Designing a minibinder against a Caulobacter nuclear transport factor 2 family protein

A tryptophan on one of the target's strands is the most distinctive residue of this site, with a histidine and a lysine in the adjoining loop and several leucines nearby. The target is a nuclear transport factor 2 family protein from an unclassified Caulobacter, and the starting design was a 64-residue minibinder. All structures and outcomes here were computed, and none was measured.

Target sequence: MTAEAERSAQQAVLAKAYEAVNAQDLVGVRDTLHPDATWPDTLEGGRLHGREAILAHFEQLFALTRPNIQLIRIVGETDGALDVEVQLLVQDHKGHIWSDTRARLTYRFADSLLSDVIILSGV

Starting binder: NEERAYRILMRKFKRNVGRQMSPEAYRRLSAWWRENAGRMDDPDFEDRFFAKLEEVFPDRPSFQ

In silico complex, binder last:
């Protein structure tokens, strides 16, 4: 796979992940995650290890909120990582807005699946 | 465990919205919080919190 094709695949899987999050679609989220992925635990702190732990975390979040994440721009593409700026809207199930923030994140990939994310700001 | 996640998210929300408020409005919200957050498990807690938030911070952008 060429570097350009790899970047295109990485951007496509990130777009699919956002589409799944925006639909609160756990199966869709699962399909974008590497089995050994790691993720920040935004509830308890620290990091989650493995796709199943990450899915349990998303299940808790979707039970309580309806997040919507929109890509604003790709800030950089370095060393197989995507550095992005997004708008993150978090509502409860009654439509009350809890937050509407600009966020920065760095995503890493393995086998064209999401394998890691670092929150830089805004989450 | 859902109740624990809810309490964490609501505390985070209260802190985050407080950064957008005047000190005086935030003191009013915080006074309400001290009297009410012990009953966070009540099914109407969130509705009451949003009612108070709209009272003390009516020009919050998301309310427009």
């Amino acid at each position: 796979m060429t570097a350009e094709a790899e970047r295109s695949a990485q951007q496509a899987v990130l777009a699919k992940a956002y589409e799944a999050v925006n639909a609160q679609d756990l199966v869709g989220v699962r399909d974008t995650l590497h089995p050994d992925a790691t993720w920040p635990d935004t509830l308890e702190g620290g990091r989650l290890h493995g796709r199943e732990a990450i899915l349990a975390h998303f299940e808790q979040l979707f039970a309580l909120t309806r997040p919507n994440i929109q890509l604003i721009r790709i800030v950089g593409e370095t060393d197989g990582a995507l550095d992005v700026e997004v708008q993150l809207l978090v509502q409860d199930h009654k439509g009350h807005i809890w937050s509407d923030t600009r966020a920065r994140l760095t995503y890493r990939f393995a086998d064209s699946l999401l394998s890691d994310v670092i929150i830089l700001s805004g989450v | 465990n859902e109740e624990r996640a809810y309490r964490i998210l609501m505390r985070k929300f209260k802190r985050n919205v407080g950064r957008q408020m005047s000190p005086e409005a935030y003191r009013r919200l915080s006074a309400w919080w001290r009297e009410n957050a012990g009953r966070m498990d009540d099914p109407d807690f969130e509705d009451r919190f949003f009612a108070k938030l709209e009272e003390v911070f009516p020009d919050r952008p998301s309310f427009q």

Each variant was built on the running best and compared with it. Substitutions always refer to the binder.

1. Glutamate 46 to valine was paired with serine 62 to glycine. Glu46, in helix 3, had hydrogen-bonded to the target's Trp98 but pressed against the like-charged Asp92; the loop residue Ser62 had touched Ile97. Predicted binding went up sharply, making this the running best. Val46 only grazed the target, Gly62 lost steady contact, and the binder's Asp47 gained a hydrogen bond to His96. Relief of charge repulsion probably helped, though neither substitution was tested alone.

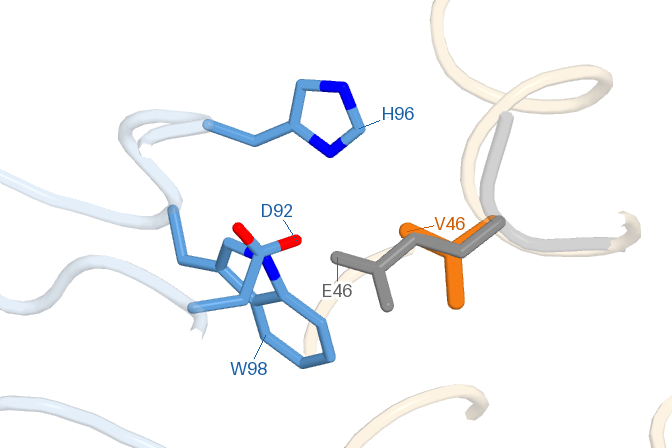
Glutamate 46 to valine near Asp92, His96 and Trp98, with the old side chain gray, the new one orange and target residues blue. In every panel, a dashed line is a polar contact in that particular model; only those that persist from model to model count as bonds in the text.

2. Leucine 9 to aspartate came with arginine 60 to glutamate. Leu9, in helix 1, had rested on the target's Leu43 and Leu64, while the loop residue Arg60 had hydrogen-bonded to the backbone of Ile97 and Trp98. In silico, affinity declined steeply relative to the running best. No reliable pose emerged. Burying a carboxylate among leucines is costly, and glutamate cannot donate hydrogen bonds as arginine does, so either could have been responsible.

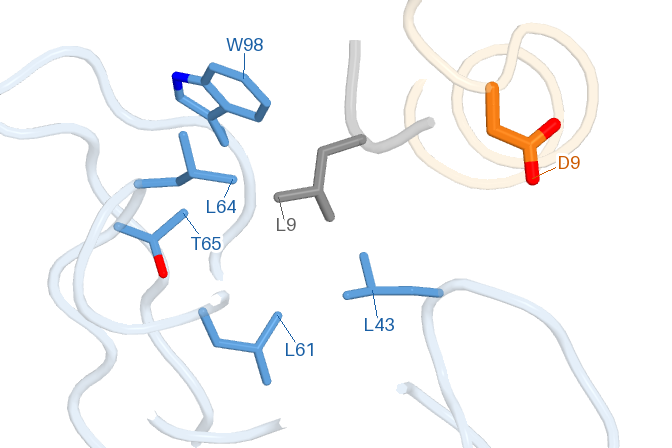
Leucine 9 to aspartate, overlaid on the earlier pose near the target's Leu43, Leu64 and Trp98.

3. Glutamate 2 to methionine and isoleucine 8 to valine altered helix 1 residues that had touched the target's Leu64 and Leu43, respectively. The model suggested that engagement would be preserved, and the running best stood. Met2 also reached Gln60 and Ala63, and Val8 still met Leu43, so broader contact brought no clear net benefit.

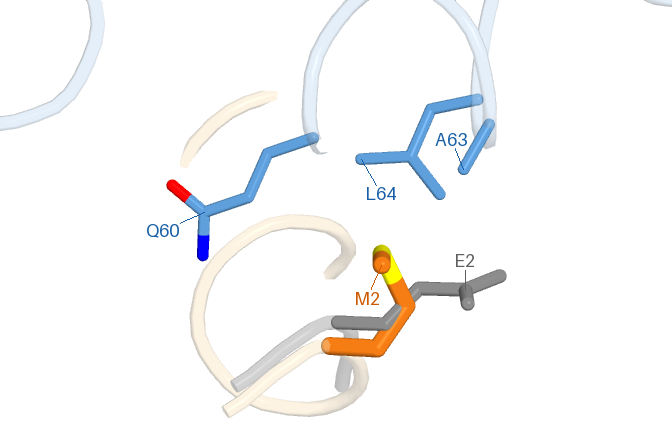
Glutamate 2 to methionine beside the target's Gln60, Ala63 and Leu64.

4. Glutamate 2 to leucine was combined with valine 17 to isoleucine, both in helix 1. Glu2 had touched the target's Leu64; Val17 had made no steady contact. This variant was predicted to bind better and became the running best. Leu2 covered Gln60, Ala63 and Leu64, Ile17 brushed Trp98, and the binder's Phe13 reached Thr65 and Val90. Leucine suits that largely nonpolar patch, but methionine had reached the same residues without a gain, so Ile17 may have contributed.

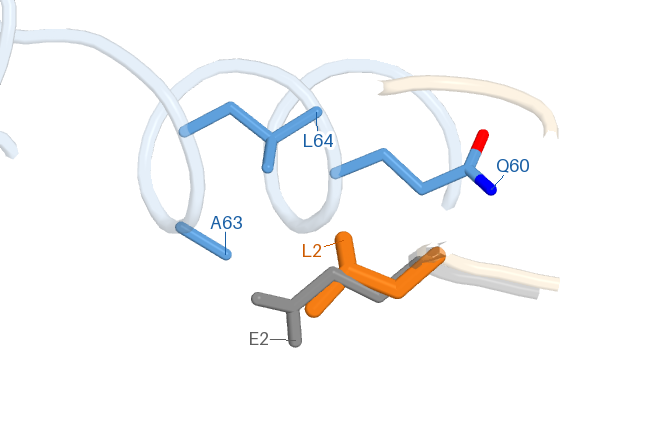
Glutamate 2 to leucine beside the target's Gln60, Ala63 and Leu64.

5. Phenylalanine 50 to tyrosine accompanied arginine 60 to serine. Phe50, in helix 3, had lain against the target's His96, Ile97 and Trp98, and Arg60 had bonded to the backbone of the latter two. Relative to the running best, this was a far poorer binder in the prediction. Tyr50 hydrogen-bonded to the Ile97 backbone but left Trp98, and Ser60, probably too short, lost steady contact.

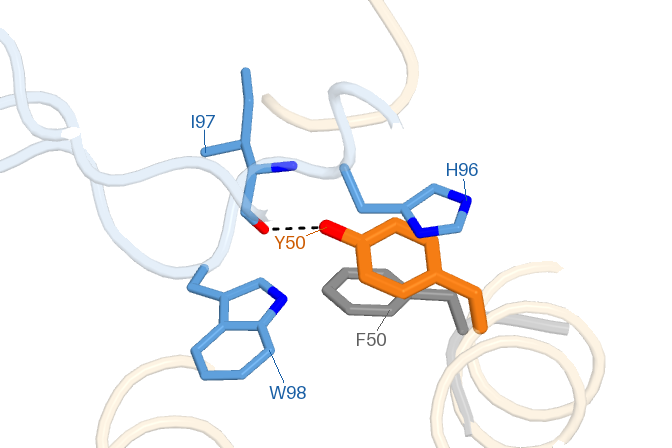
Phenylalanine 50 to tyrosine near the target's His96, Ile97 and Trp98.

6. Phenylalanine 13 to leucine was joined by arginine 60 to tyrosine. Phe13 had touched the target's Thr65, Val90 and Trp98, while Arg60 had held its backbone hydrogen bonds. Computed binding went up, and both substitutions were carried forward. Leu13 kept only Trp98, Tyr60 preserved the bonds to Ile97 and Trp98, and the binder's Leu9 regained contact with Trp98. The smaller residue at 13 may have let helix 1 settle better, though Tyr60 could equally deserve the credit.

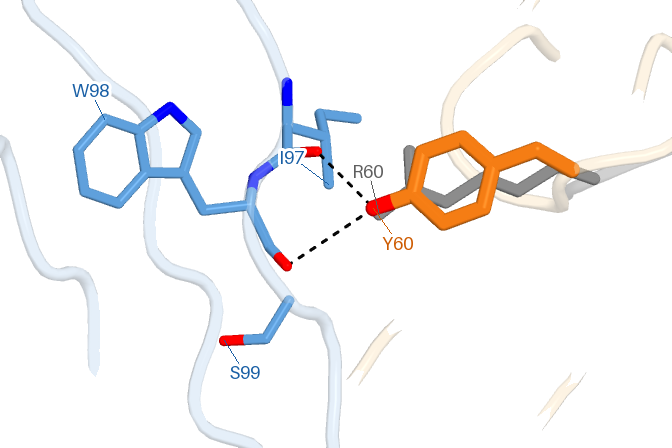
Arginine 60 to tyrosine alongside the target's Ile97, Trp98 and Ser99.

7. Aspartate 47 to glycine and phenylalanine 50 to valine both fell in helix 3. Asp47 had formed a salt bridge with the target's Lys94 and a hydrogen bond with His96; Phe50 had covered His96 and Trp98. In silico, affinity fell far below the running best. Gly47 made no steady contact, Val50 reached only His96, and Tyr60 lost its bond to Ile97. Removing both charge pairing and aromatic packing likely loosened the grip on this loop.

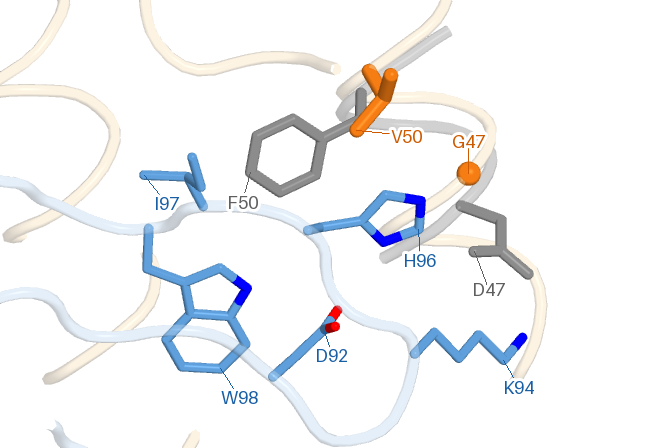
Aspartate 47 to glycine and phenylalanine 50 to valine near the target's Lys94, His96 and Trp98.

8. Tyrosine 6 to valine came with phenylalanine 50 to histidine. Tyr6, in helix 1, had leaned on the target's Leu64, and Phe50 on His96 and Trp98. Engagement was expected to be severely impaired. The complex could not be modelled with confidence, perhaps because a shorter side chain and a more polar ring weakened separate patches at once.

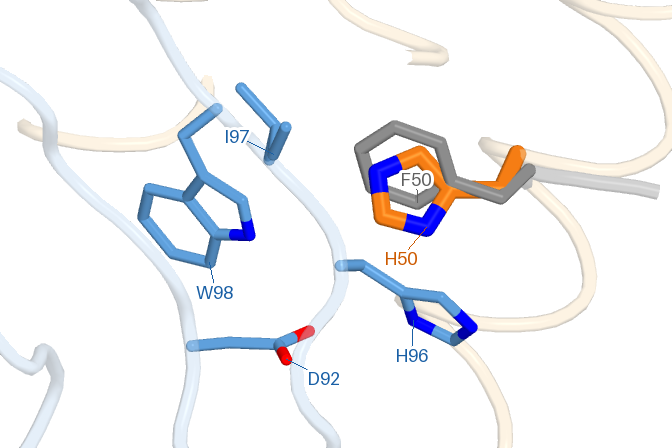
Phenylalanine 50 to histidine near the target's His96, Ile97 and Trp98.

9. Tyrosine 6 to phenylalanine was paired with glycine 62 to alanine. Tyr6 had contacted the target's Leu64, and Gly62 had skimmed Ile97. This variant was predicted to bind worse and was set aside. Phe6 kept Leu64 and Ala62 settled against Ile97, but Tyr60 lost its bond to the Trp98 backbone. The added methyl may have shifted the binder's loop.

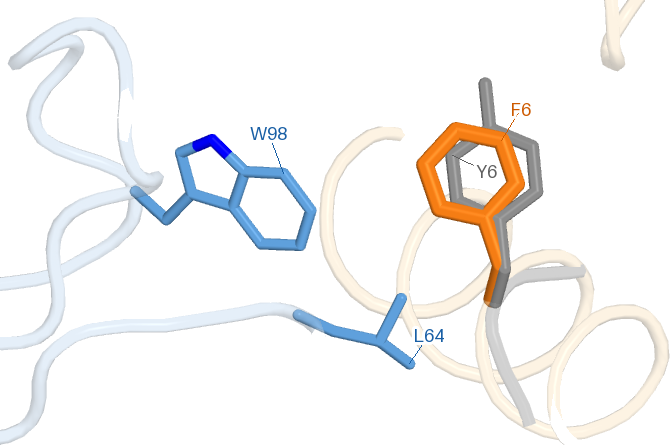
Tyrosine 6 to phenylalanine near the target's Leu64 and Trp98.

10. Phenylalanine 50 to tyrosine was tried with glycine 62 to lysine. Phe50 had sat on the target's His96 and Trp98, with Gly62 just reaching Ile97. Relative to the running best, the pair made a much poorer predicted binder. Tyr50 again traded Trp98 for the Ile97 backbone, and Lys62 found no steady partner. The hydrogen bonds from Asp47 to His96 and from Tyr60 to Trp98 disappeared, suggesting that the new bond came at its neighbors' expense.

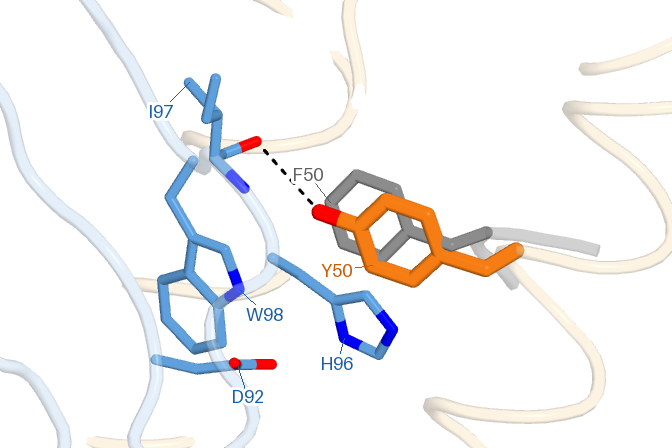
Phenylalanine 50 to tyrosine among the target's Asp92, His96, Ile97 and Trp98.

11. Lysine 12 to phenylalanine and leucine 13 to alanine changed adjacent helix 1 residues. Lys12 had hydrogen-bonded to the backbone of the target's Thr42, and Leu13 had touched Trp98. Modelled binding went down sharply. Phe12 reached Leu61, Val90, Trp98 and Ser99, but Ala13 lost steady contact and the Asp47 bond to His96 broke. The new ring apparently could not compensate for these losses and that of the Thr42 bond.

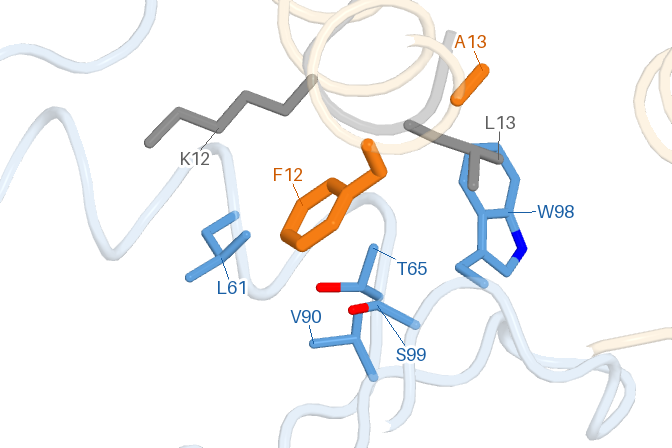
Lysine 12 to phenylalanine and leucine 13 to alanine near the target's Leu61, Val90 and Trp98, with the old binder overlaid on the new pose.

12. Leucine 2 and leucine 9 each went to phenylalanine. Leu2 had covered the target's Gln60, Ala63 and Leu64; Leu9 had nestled among Leu43, Leu64 and Trp98. In silico, affinity dropped far below the running best. Phe2 lost Gln60, while Phe9 added Leu61. These small contact changes hardly explain the drop, though the rings may have been too bulky.

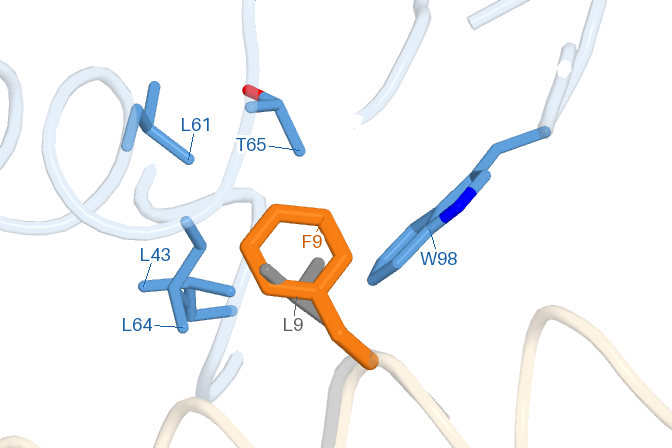
Leucine 9 to phenylalanine among the target's Leu43, Leu61, Leu64 and Trp98.

13. Asparagine 1 to glutamate accompanied phenylalanine 50 to tyrosine. The backbone of Asn1 had hydrogen-bonded to the target's Gln60, and Phe50 had lain on His96 and Trp98. The prediction was for greatly impaired engagement. Glu1 kept its bond, and Tyr50 retained both partners while bonding to the Ile97 backbone. Yet the same Asp47 and Tyr60 bonds vanished as in variant 10, which points to the hydroxyl without isolating it.

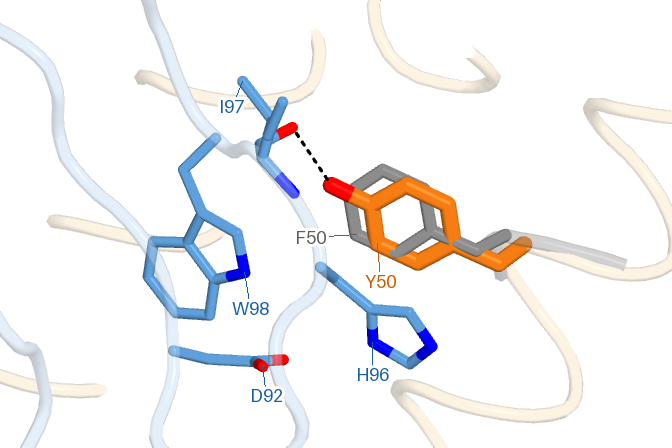
Phenylalanine 50 to tyrosine beside the target's Asp92, His96, Ile97 and Trp98.

14. Asparagine 1 to threonine came with arginine 4 to isoleucine. Asn1 had bonded through its backbone to the target's Gln60, and Arg4, in helix 1, had formed a salt bridge with Glu44. This variant was predicted to bind far worse. Its placement was too uncertain to read, but leaving Glu44 without a polar partner is a plausible cause.

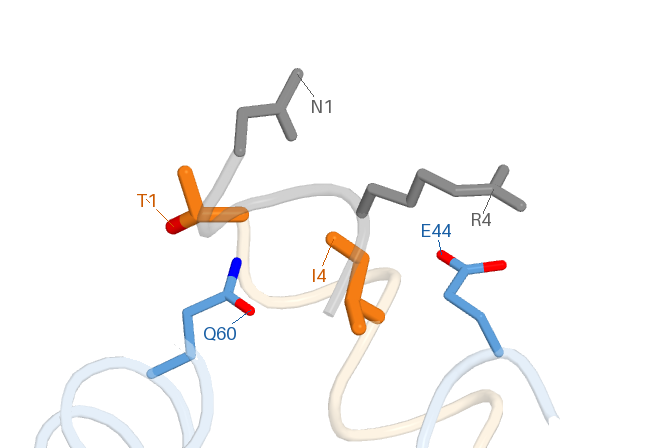
Arginine 4 to isoleucine and asparagine 1 to threonine, overlaid on the earlier pose near the target's Glu44 and Gln60.

15. Aspartate 44 to alanine was combined with tyrosine 60 to methionine. Asp44, in helix 3, had no steady target contact; Tyr60 had bonded to the backbone of the target's Ile97 and Trp98. Relative to the running best, the computed result was a far poorer binder. No trustworthy pose was found. Methionine lacks a side-chain hydrogen-bond donor, although Asp44 may also have stabilized its own helix.

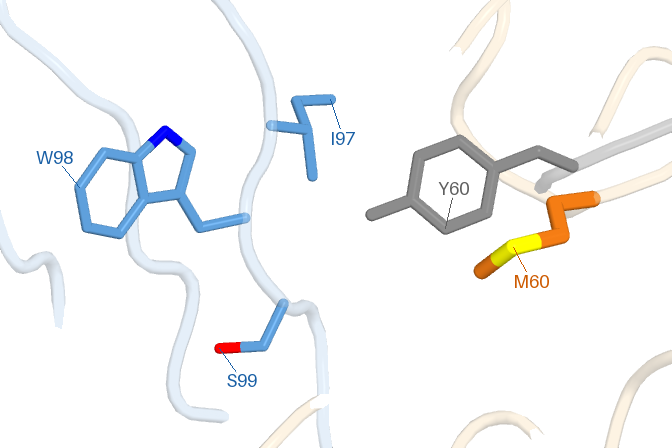
Tyrosine 60 to methionine, overlaid on the earlier pose near the target's Ile97, Trp98 and Ser99.

16. Arginine 4 to histidine was paired with valine 46 to isoleucine. Arg4 had been salt-bridged to the target's Glu44, and Val46 had grazed Asp92, His96 and Trp98. Predicted binding stayed put, and so did the running best. His4 hydrogen-bonded to Glu44, and Ile46 rested on Lys94, His96 and Trp98. A polar partner for Glu44 may be enough, unless fuller packing at 46 offset a loss.

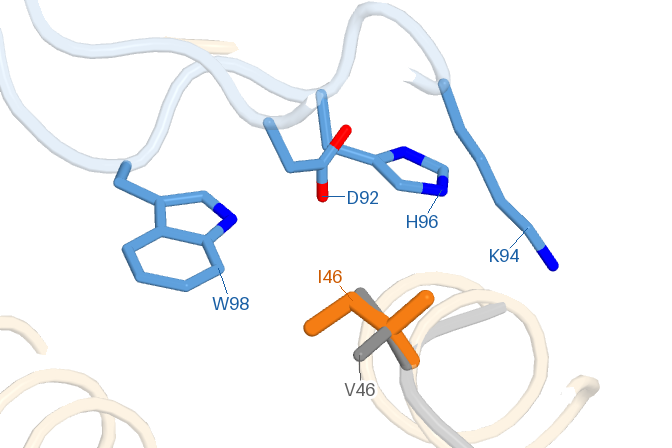
Valine 46 to isoleucine near the target's Asp92, Lys94, His96 and Trp98.

17. Asparagine 1 to serine came with leucine 2 to tyrosine. Asn1 had bonded to the target's Gln60, and Leu2 had covered Gln60, Ala63 and Leu64. In silico, affinity was on par with the running best, which was retained. Ser1 lost steady contact, Tyr2 gave up Leu64, and the binder's Ala5 met Leu43. This end of the binder seemed fairly adaptable.

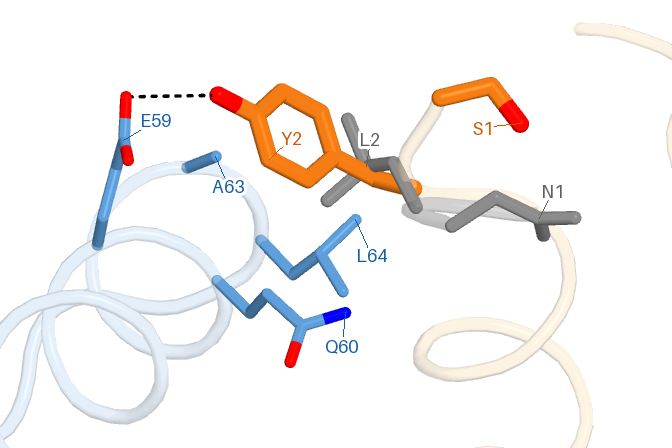
Leucine 2 to tyrosine and asparagine 1 to serine near the target's Gln60, Ala63 and Leu64.

The best design overall was variant 6, carrying Leu2, Leu13, Ile17, Val46, Tyr60 and Gly62. Its interface was modelled confidently, and its predicted binding far exceeded that of the start.

Final binder: NLERAYRILMRKLKRNIGRQMSPEAYRRLSAWWRENAGRMDDPDFVDRFFAKLEEVFPDYPGFQ

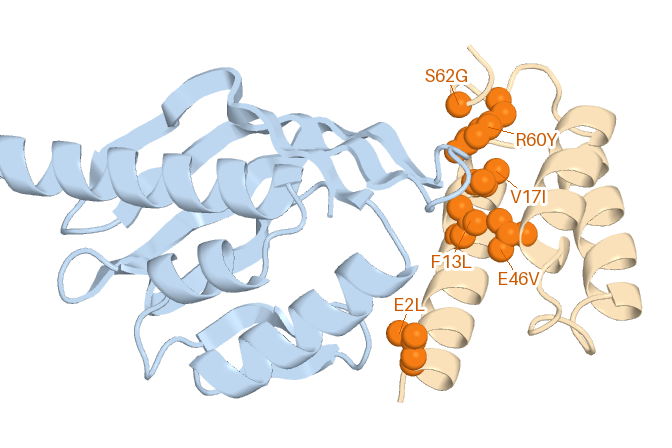
The final complex, with the target pale blue, the binder pale orange and side chains that differ from the start as orange spheres.

Substitutions came in pairs, so preferences at single positions remain inferences. The predictions favor surrounding the target's Trp98 with nonpolar side chains from the binder's Leu9, Met10, Leu13 and Phe50, while Leu2, Tyr6, Ile8 and Leu9 cover the patch around Leu43 and Leu64. They favor a long hydrogen-bond donor at binder position 60, tyrosine or arginine, facing the Ile97 and Trp98 backbone. They also favor Asp47 against Lys94 and His96, Lys12 against the Thr42 backbone, arginine or histidine at 4 against Glu44, valine or isoleucine at 46, and glycine at 62.

The predictions argue against an acidic side chain beside the target's Asp92, charge or extra bulk at binder position 9, and shrinking position 13 to alanine. Every variant that replaced Phe50 was computed to bind far worse, even when the replacement added a hydrogen bond.